Biochemist: This site mixes greasy side chains with charged ones, so a binder must cover the first without stranding the second. The target is a DUF4258 domain-containing protein from Candidatus Methanofastidiosa, and the binder is a nanobody, numbered sequentially rather than by an antibody scheme.

The target reads: MMKEALSYKGNRIRLTEERWVHITSSHPEMVFLVDEVLNTIEHPDKVVNGDFGESISIKKIKGQEGKYMIVPYKDEVDGFIITAYITKKLREREILWEARK

The starting nanobody reads: QVQLQESGGGLVQTGGSLRLSCKASGRTSGILVMAWSRQAPGKQREFVASIYSKDGKTYYSGSVKGRFTVSRDNAKETVYLQMNDLKPEDSAVYYCAAFTIIPSGGRRDFTLYWGRGTQVTVSS

A model of the two together, with the target as the first chain:
């Protein structure tokens, strides 16, 4: 089954087979984390603007201090996940949406 | 549809070596990636190493790079993890996993299969 998540704008964001192959080839540790990737789209801590017009969902990883799940995606009617990875470093970027505490 | 069985765990002294095996059975032709993870008591499961079926490329976590080697014997449908220069921090249950793309009713289905795990204990 192809998987999808609902963005903060209400668009359905698909995780395609081709994108998952790209993600796991580029970031091998992601092989176990498909559900966490989708959850970051649906329930991010914040969404920021990317360099090329994409949206980037960001979520702190529970139990792993200083680590964030990063999920760039196209937030549009027929949207899709571009990639996903874990990082300890965040760039300063324009905030598009942010969760309340 | 895919069954995974790990073996080769045990007790070893610091500086020693172990070789884990993971035999895959069932619909193995759809396996894209086989991988090793580990989980120590009270800690989250962490990625250890992976190997791609098509091109044989391998990837390692930073904590094991240079000490561990993942390999595959396609004839036996078995993936190995050679663990050298073992440290007490490597003590954990080691799990084999297979990430598959299997046709299901004219669509592709993404499925992650897990083995039952094998205990590795490294003594001081």
């Amino acid at each position: 089954m192809m998987k999808e998540a609902l963005s903060y704008k209400g668009n359905r964001i698909r995780l395609t087979e081709e994108r998952w192959v790209h993600i796991t080839s580029s970031h091998p540790e992601m092989v176990f984390l498909v559900d966490e990737v989708l959850n970051t789209i649906e329930h991010p801590d914040k969404v920021v603007n990317g360099d090329f017009g994409e949206s980037i969902s960001i979520k702190k990883i529970k139990g792993q201090e200083g680590k964030y799940m990063i999920v760039p995606y196209k937030d549009e009617v027929d949207g899709f996940i571009i990639t996903a990875y874990i990082t300890k470093k965040l760039r300063e970027r324009e905030i598009l949406w942010e969760a309340r505490k | 549809q895919v069954q995974l069985q790990e073996s080769g765990g045990g007790l070893v002294q610091t500086g020693g070596s172990l070789r884990l095996s993971c035999k895959a059975s069932g619909r193995t032709s759809g396996i894209l990636v086989m991988a090793w993870s580990r989980q120590a008591p009270g800690k989250q499961r962490e990625f250890v190493a992976s190997i791609y079926s098509k091109d044989g490329k391998t990837y390692y976590s930073g904590s094991v790079k240079g000490r561990f080697t993942v390999s595959r014997d396609n004839a036996k449908e078995t993936v190995y993890l050679q663990m050298n220069d073992l440290k007490p921090e490597d003590s954990a249950v080691y799990y084999c996993a297979a990430f598959t793309i299997i046709p299901s009713g004219g669509r592709r289905d993404f499925t992650l299969y897990w083995g039952r795990g094998t205990q590795v204990t490294v003594s001081s």

Structural biologist: All structures and binding effects here are computed, not measured, and may be mistaken. Initially, binder A35, S37, F47, A97 and W114 gather around the target's F32. Binder F99 and F110 touch target W20, while Y52 and Y59 meet the helical stretch from target T24 to P28. Each candidate is compared with the parent sequence, the best design so far.

Biochemist: Would R107L with R108F, in the binder's CDR3, tighten or loosen the predicted grip?

Structural biologist: Tighten it, and both swaps carry forward. R107 has no stable contact, whereas leucine lies against target K3 and R14, whose long stems offer nonpolar surface. R108 gives up a salt bridge to target E17, and phenylalanine only grazes K3. Binder F99 shifts from target V31 to V34. New packing may outweigh the lost charge pair, but the credit cannot be divided.

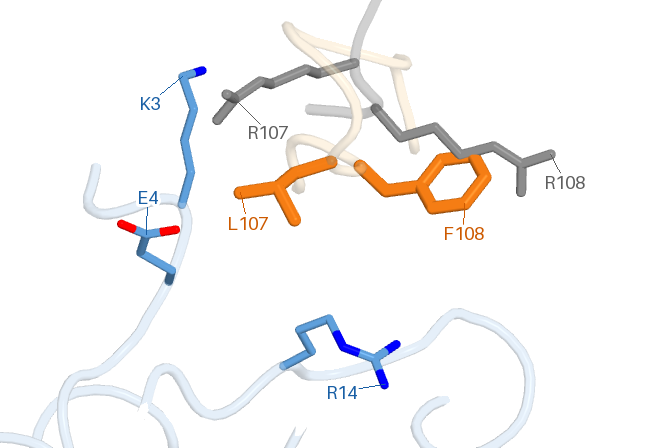
R107L and R108F near target K3, E4 and R14, with the old binder laid onto the new pose, old side chains gray, new ones orange and target residues blue. The close-ups each come from a single predicted structure, whose polar contacts are dashed; the discussion ignores those that don't recur across predictions.

Biochemist: Should F99L, also in CDR3, be considered a gain-of-binding variant?

Structural biologist: Yes, it is predicted to gain, and it joins the parent sequence. Leucine keeps target W20 but lets go of V34. Meanwhile binder L32 and K54 reach target E17, the lysine through a salt bridge, and F110 regains W20. The smaller side chain probably lets its neighbours settle closer.

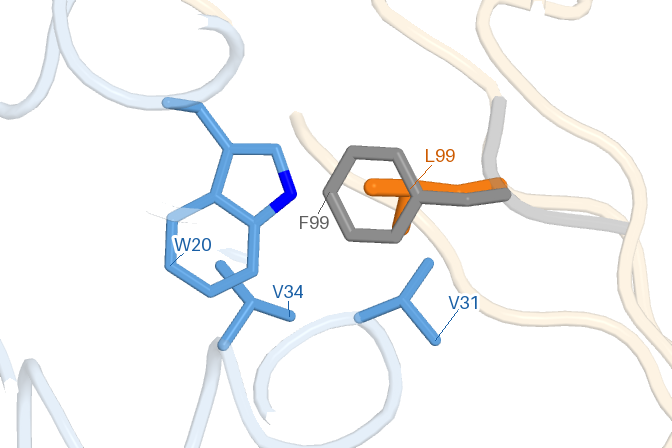
F99L with target W20, V31 and V34.

Biochemist: Will the target be bound less tightly after L32F in CDR1 and Y59I in CDR2?

Structural biologist: Yes, far less tightly by prediction. In the parent, binder L32 rests on target E17 and V21, while Y59 hydrogen-bonds to S25 and covers P28. The candidate has no reliable pose, so crowding at 32 and the missing ring at 59 are only suspects.

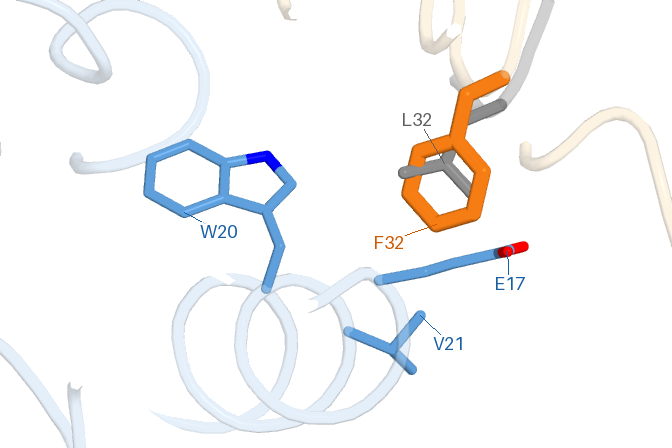
L32F with target E17, W20 and V21.

Biochemist: Say whether Y59P with L112Q hurts or helps.

Structural biologist: It hurts predicted binding badly, again leaving no trustworthy pose. Proline cannot supply tyrosine's hydroxyl or broad face, and glutamine puts a polar amide where CDR3's L112 touches the target's F32. Either could be responsible.

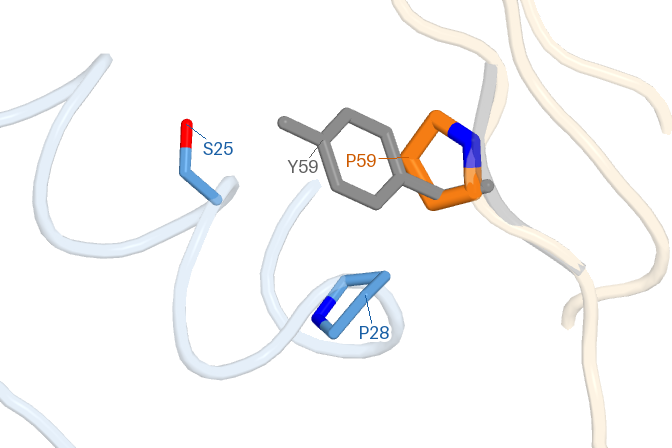
Y59P with target S25 and P28, the variant laid onto the earlier design's pose.

Biochemist: Does T111I in CDR3 do anything to binding at all?

Structural biologist: Yes, it weakens it sharply in the model. Threonine just brushes target M1, isoleucine finds no lasting partner, and binder L107 loses target E4. Those small changes don't explain so large a drop.

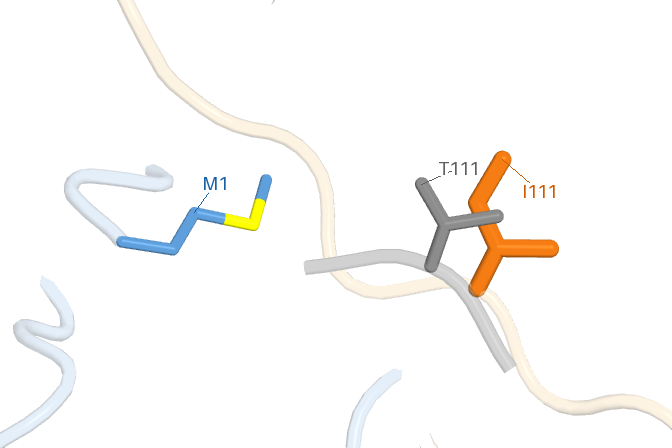
T111I with target M1.

Biochemist: Would Y59H with I101K tighten or loosen the grip?

Structural biologist: Loosen it greatly, the prediction says. Histidine keeps target P28 but loses S25. In CDR3, lysine retains isoleucine's contact with target E17 and adds a salt bridge, yet binder K54 loses its own, so the charge pair merely changes hands. Binder Q44 and Y52 gain contacts, but L107 leaves target E4 and F110 leaves W20.

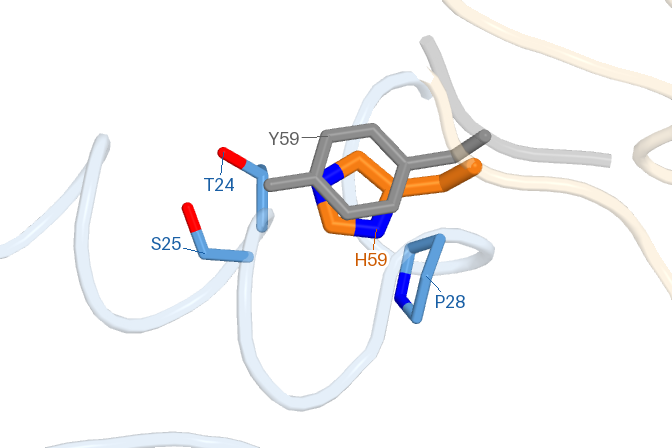
Y59H with target T24, S25 and P28.

Biochemist: Is L107S with F108I a gain-of-binding variant?

Structural biologist: No, predicted binding is about level, so the parent stays. Serine trades leucine's packing on target E4 and R14 for a hydrogen bond to the K3 backbone. Isoleucine keeps phenylalanine's contact with target T16 and adds E17, and binder Q44 bonds to target Q64. Gains and losses may cancel.

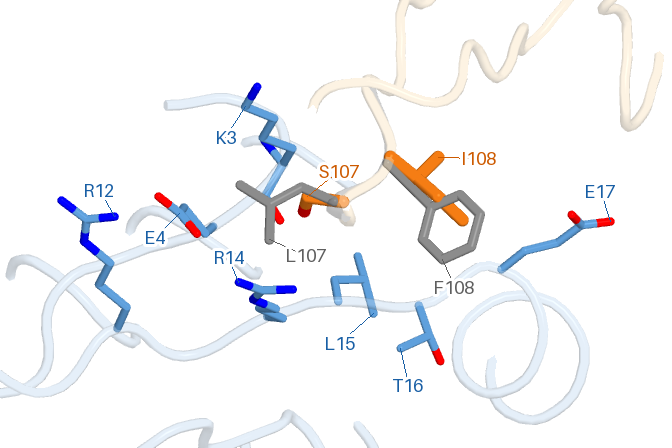
L107S and F108I with target K3, E4, R12, R14, L15, T16 and E17.

Biochemist: Will the target be held less tightly after I101V and G106N?

Structural biologist: No, much more tightly in the prediction, and both swaps are kept. Valine touches target E17 as isoleucine does, and asparagine skims R14, where glycine has no regular contact. Binder L99 now reaches target V34, and F108 reaches E17. Trimming one side chain and replacing a flexible glycine may seat CDR3 better, though neither swap is seen alone.

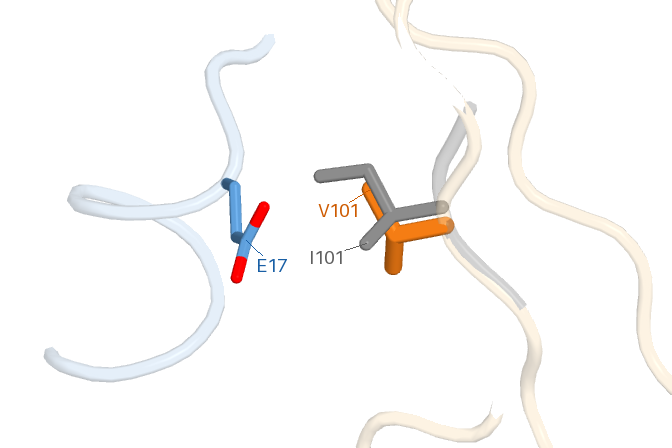
I101V with target E17.

Biochemist: Does N106W hurt or help?

Structural biologist: Neither, by prediction, so asparagine stays. Tryptophan hydrogen-bonds to target R14 through its own backbone, which needs no large ring. Binder D109 gains a salt bridge to target K3 while S104 loses its hydrogen bond there, apparently an even exchange.

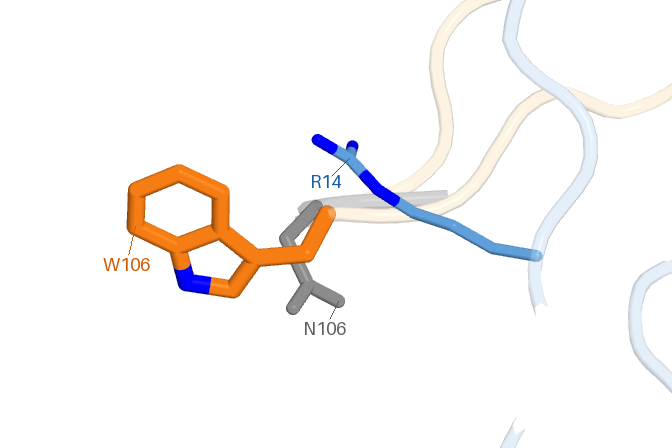
N106W with target R14.

Biochemist: Does L99I with F110W change binding at all?

Structural biologist: Yes, computed binding weakens severely. Isoleucine, branched nearer the backbone, leaves target W20 and V34 for V31. Tryptophan keeps phenylalanine's W20 and V34 but exchanges nonpolar L15 for charged K3 and E17. Binder S104 and L107 lose target K3, and L107 also loses E4, suggesting a displaced loop.

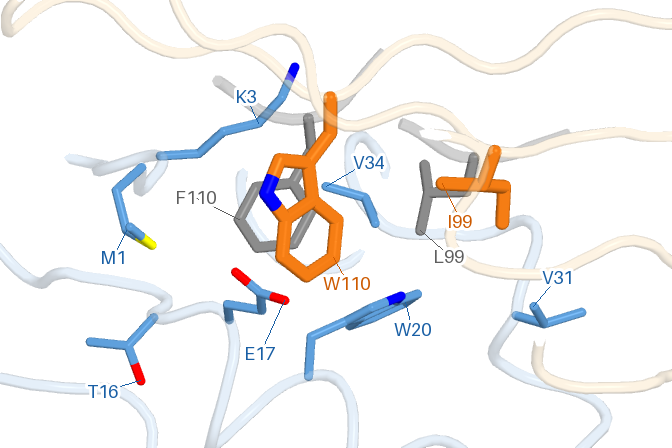
L99I and F110W with target M1, K3, T16, E17, W20, V31 and V34.

Biochemist: Would L99I with F110T tighten or loosen the grip?

Structural biologist: Loosen it, again by a wide predicted margin. Isoleucine makes the same move to target V31. Threonine, small and polar, abandons target L15 and W20 and scarcely reaches K3 and V34, while binder V101 loses E17. Both candidates share L99I, so position 110 cannot be blamed separately.

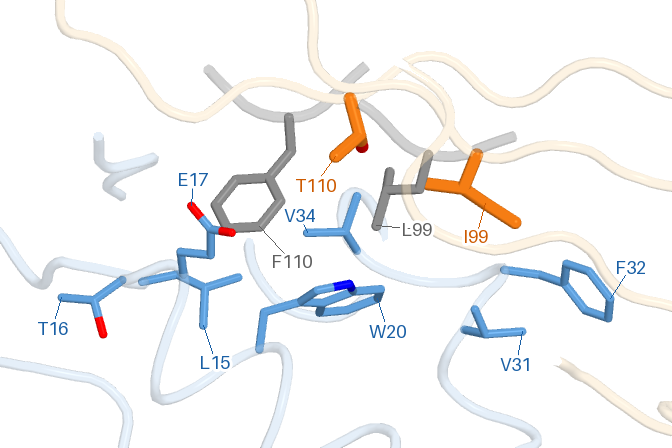
L99I and F110T with target L15, T16, E17, W20, V31, F32 and V34.

Biochemist: Should the binder swap L32Q count as a gain?

Structural biologist: No, it is expected to lose a great deal of binding. Leucine sits against target E17 and V21, whereas glutamine only grazes those and W20, and binder L99 loses V34. An amide seems a poor substitute beside this largely nonpolar helix face.

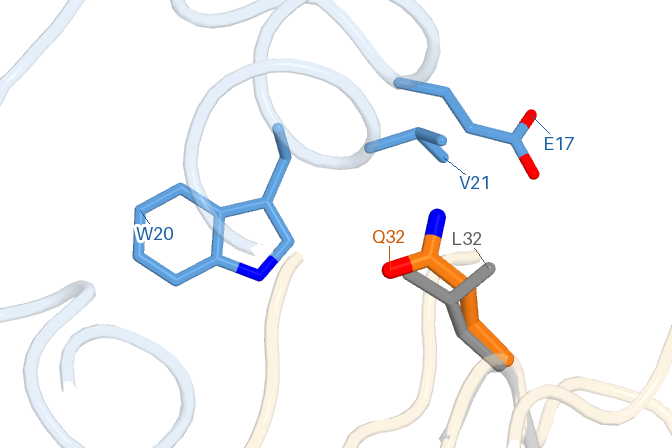
L32Q with target E17, W20 and V21.

Biochemist: Will the target be bound less tightly after F108Y and L112P?

Structural biologist: No, about equally in the model, and the parent stands. Tyrosine keeps target T16 and E17. Proline hardly reaches the target's F32, which also loses binder S37 and F47 but gains L99. Binder Y59 loses its hydrogen bond to target S25, so that bond alone seems dispensable.

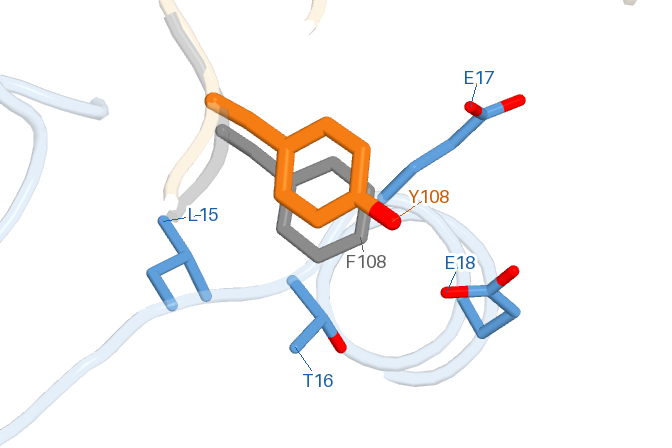
F108Y with target L15, T16, E17 and E18.

Biochemist: Say whether F108I with T111I hurts or helps.

Structural biologist: It hurts predicted binding. I108 keeps target T16 and E17 and adds a backbone-to-backbone hydrogen bond with K3, but I111 loses threonine's packing on M1. Since T111I alone also fares poorly, it is the likelier cause.

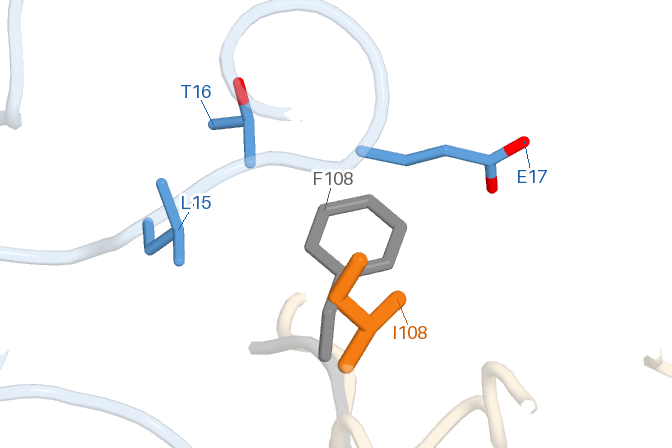
F108I with target L15, T16 and E17.

Biochemist: Does L107M with D109Q do anything to binding?

Structural biologist: Yes, the model has it weakening. Methionine keeps target E4 and R14 but loses K3, and glutamine moves from aspartate's place against K3 over to M1. Binder S104 also loses K3, and L99 loses V34. Removing a negative charge beside that lysine may contribute.

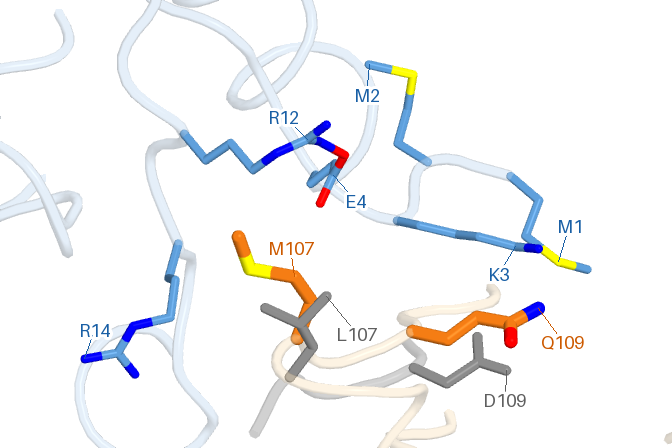
L107M and D109Q with target M1, M2, K3, E4, R12 and R14.

Biochemist: Would Y52I with T111E tighten or loosen the grip?

Structural biologist: Loosen it drastically, by prediction, with no dependable pose. Isoleucine cannot make the hydrogen bond from CDR2's Y52 to target T24, and glutamate brings a charge where threonine touches target M1. Their effects cannot be separated.

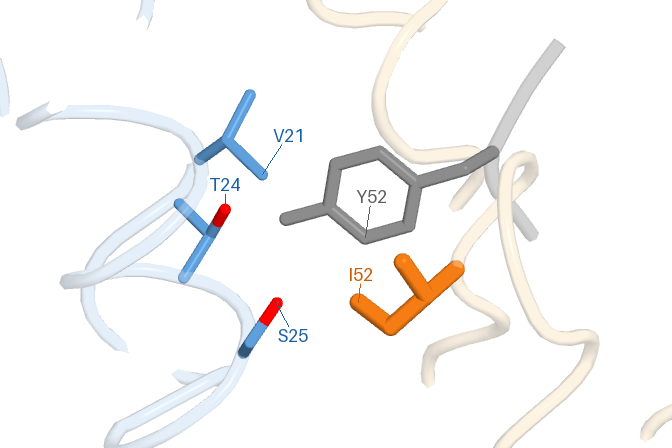
Y52I with target V21, T24 and S25.

Biochemist: Is L107Q a gain-of-binding variant?

Structural biologist: No, it loses predicted binding. Glutamine keeps target E4 and R14 but drops leucine's contact with K3. Engaging that lysine may be what matters, since methionine also misses it, while serine, in the neutral candidate, bonds to its backbone.

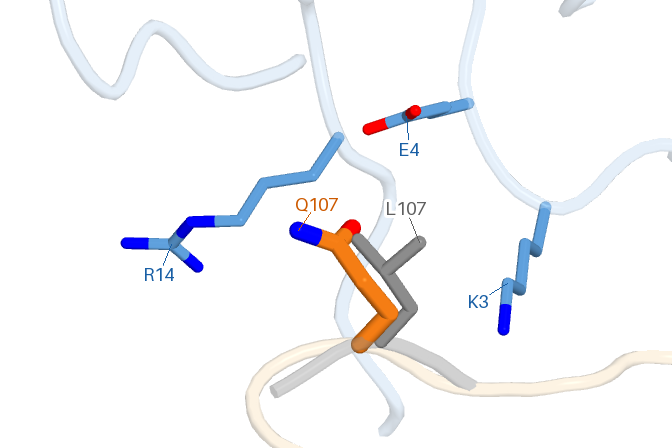
L107Q with target K3, E4 and R14.

Biochemist: Which design comes out best overall?

Structural biologist: The one carrying F99L, I101V, G106N, R107L and R108F. It has a confidently modelled interface and is predicted to bind far better than the start.

Its sequence is: QVQLQESGGGLVQTGGSLRLSCKASGRTSGILVMAWSRQAPGKQREFVASIYSKDGKTYYSGSVKGRFTVSRDNAKETVYLQMNDLKPEDSAVYYCAALTVIPSGNLFDFTLYWGRGTQVTVSS

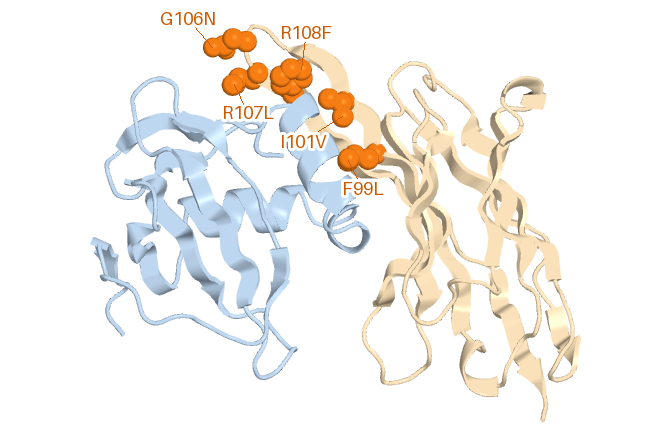
The whole final complex, with the target pale blue, the binder pale orange and side chains that differ from the start as orange spheres.

Biochemist: So what does this target want from a binder?

Structural biologist: The predictions favor well-fitted nonpolar cover. Binder A35, S37, F47, A97, L112 and W114 surround the target's F32. Leucine at 99 and phenylalanine at 110 cover target W20 and V34, and leucine at 32 covers V21. Tyrosines at 52 and 59 hold the stretch from target T24 to P28, though they are only ever replaced alongside other swaps.

Around the charged residues, the favored binder has compact V101 against target E17, L107 across K3, E4 and R14, S104 and D109 beside K3, and threonine at 111 against M1. Positions 106 and 108 look more tolerant, accepting tryptophan and tyrosine respectively.

The predictions argue against glutamine at 32 or 107, isoleucine at 111, and isoleucine at 99 combined with a change at 110. They also warn against relying on an added salt bridge to target E17 when packing is lost elsewhere.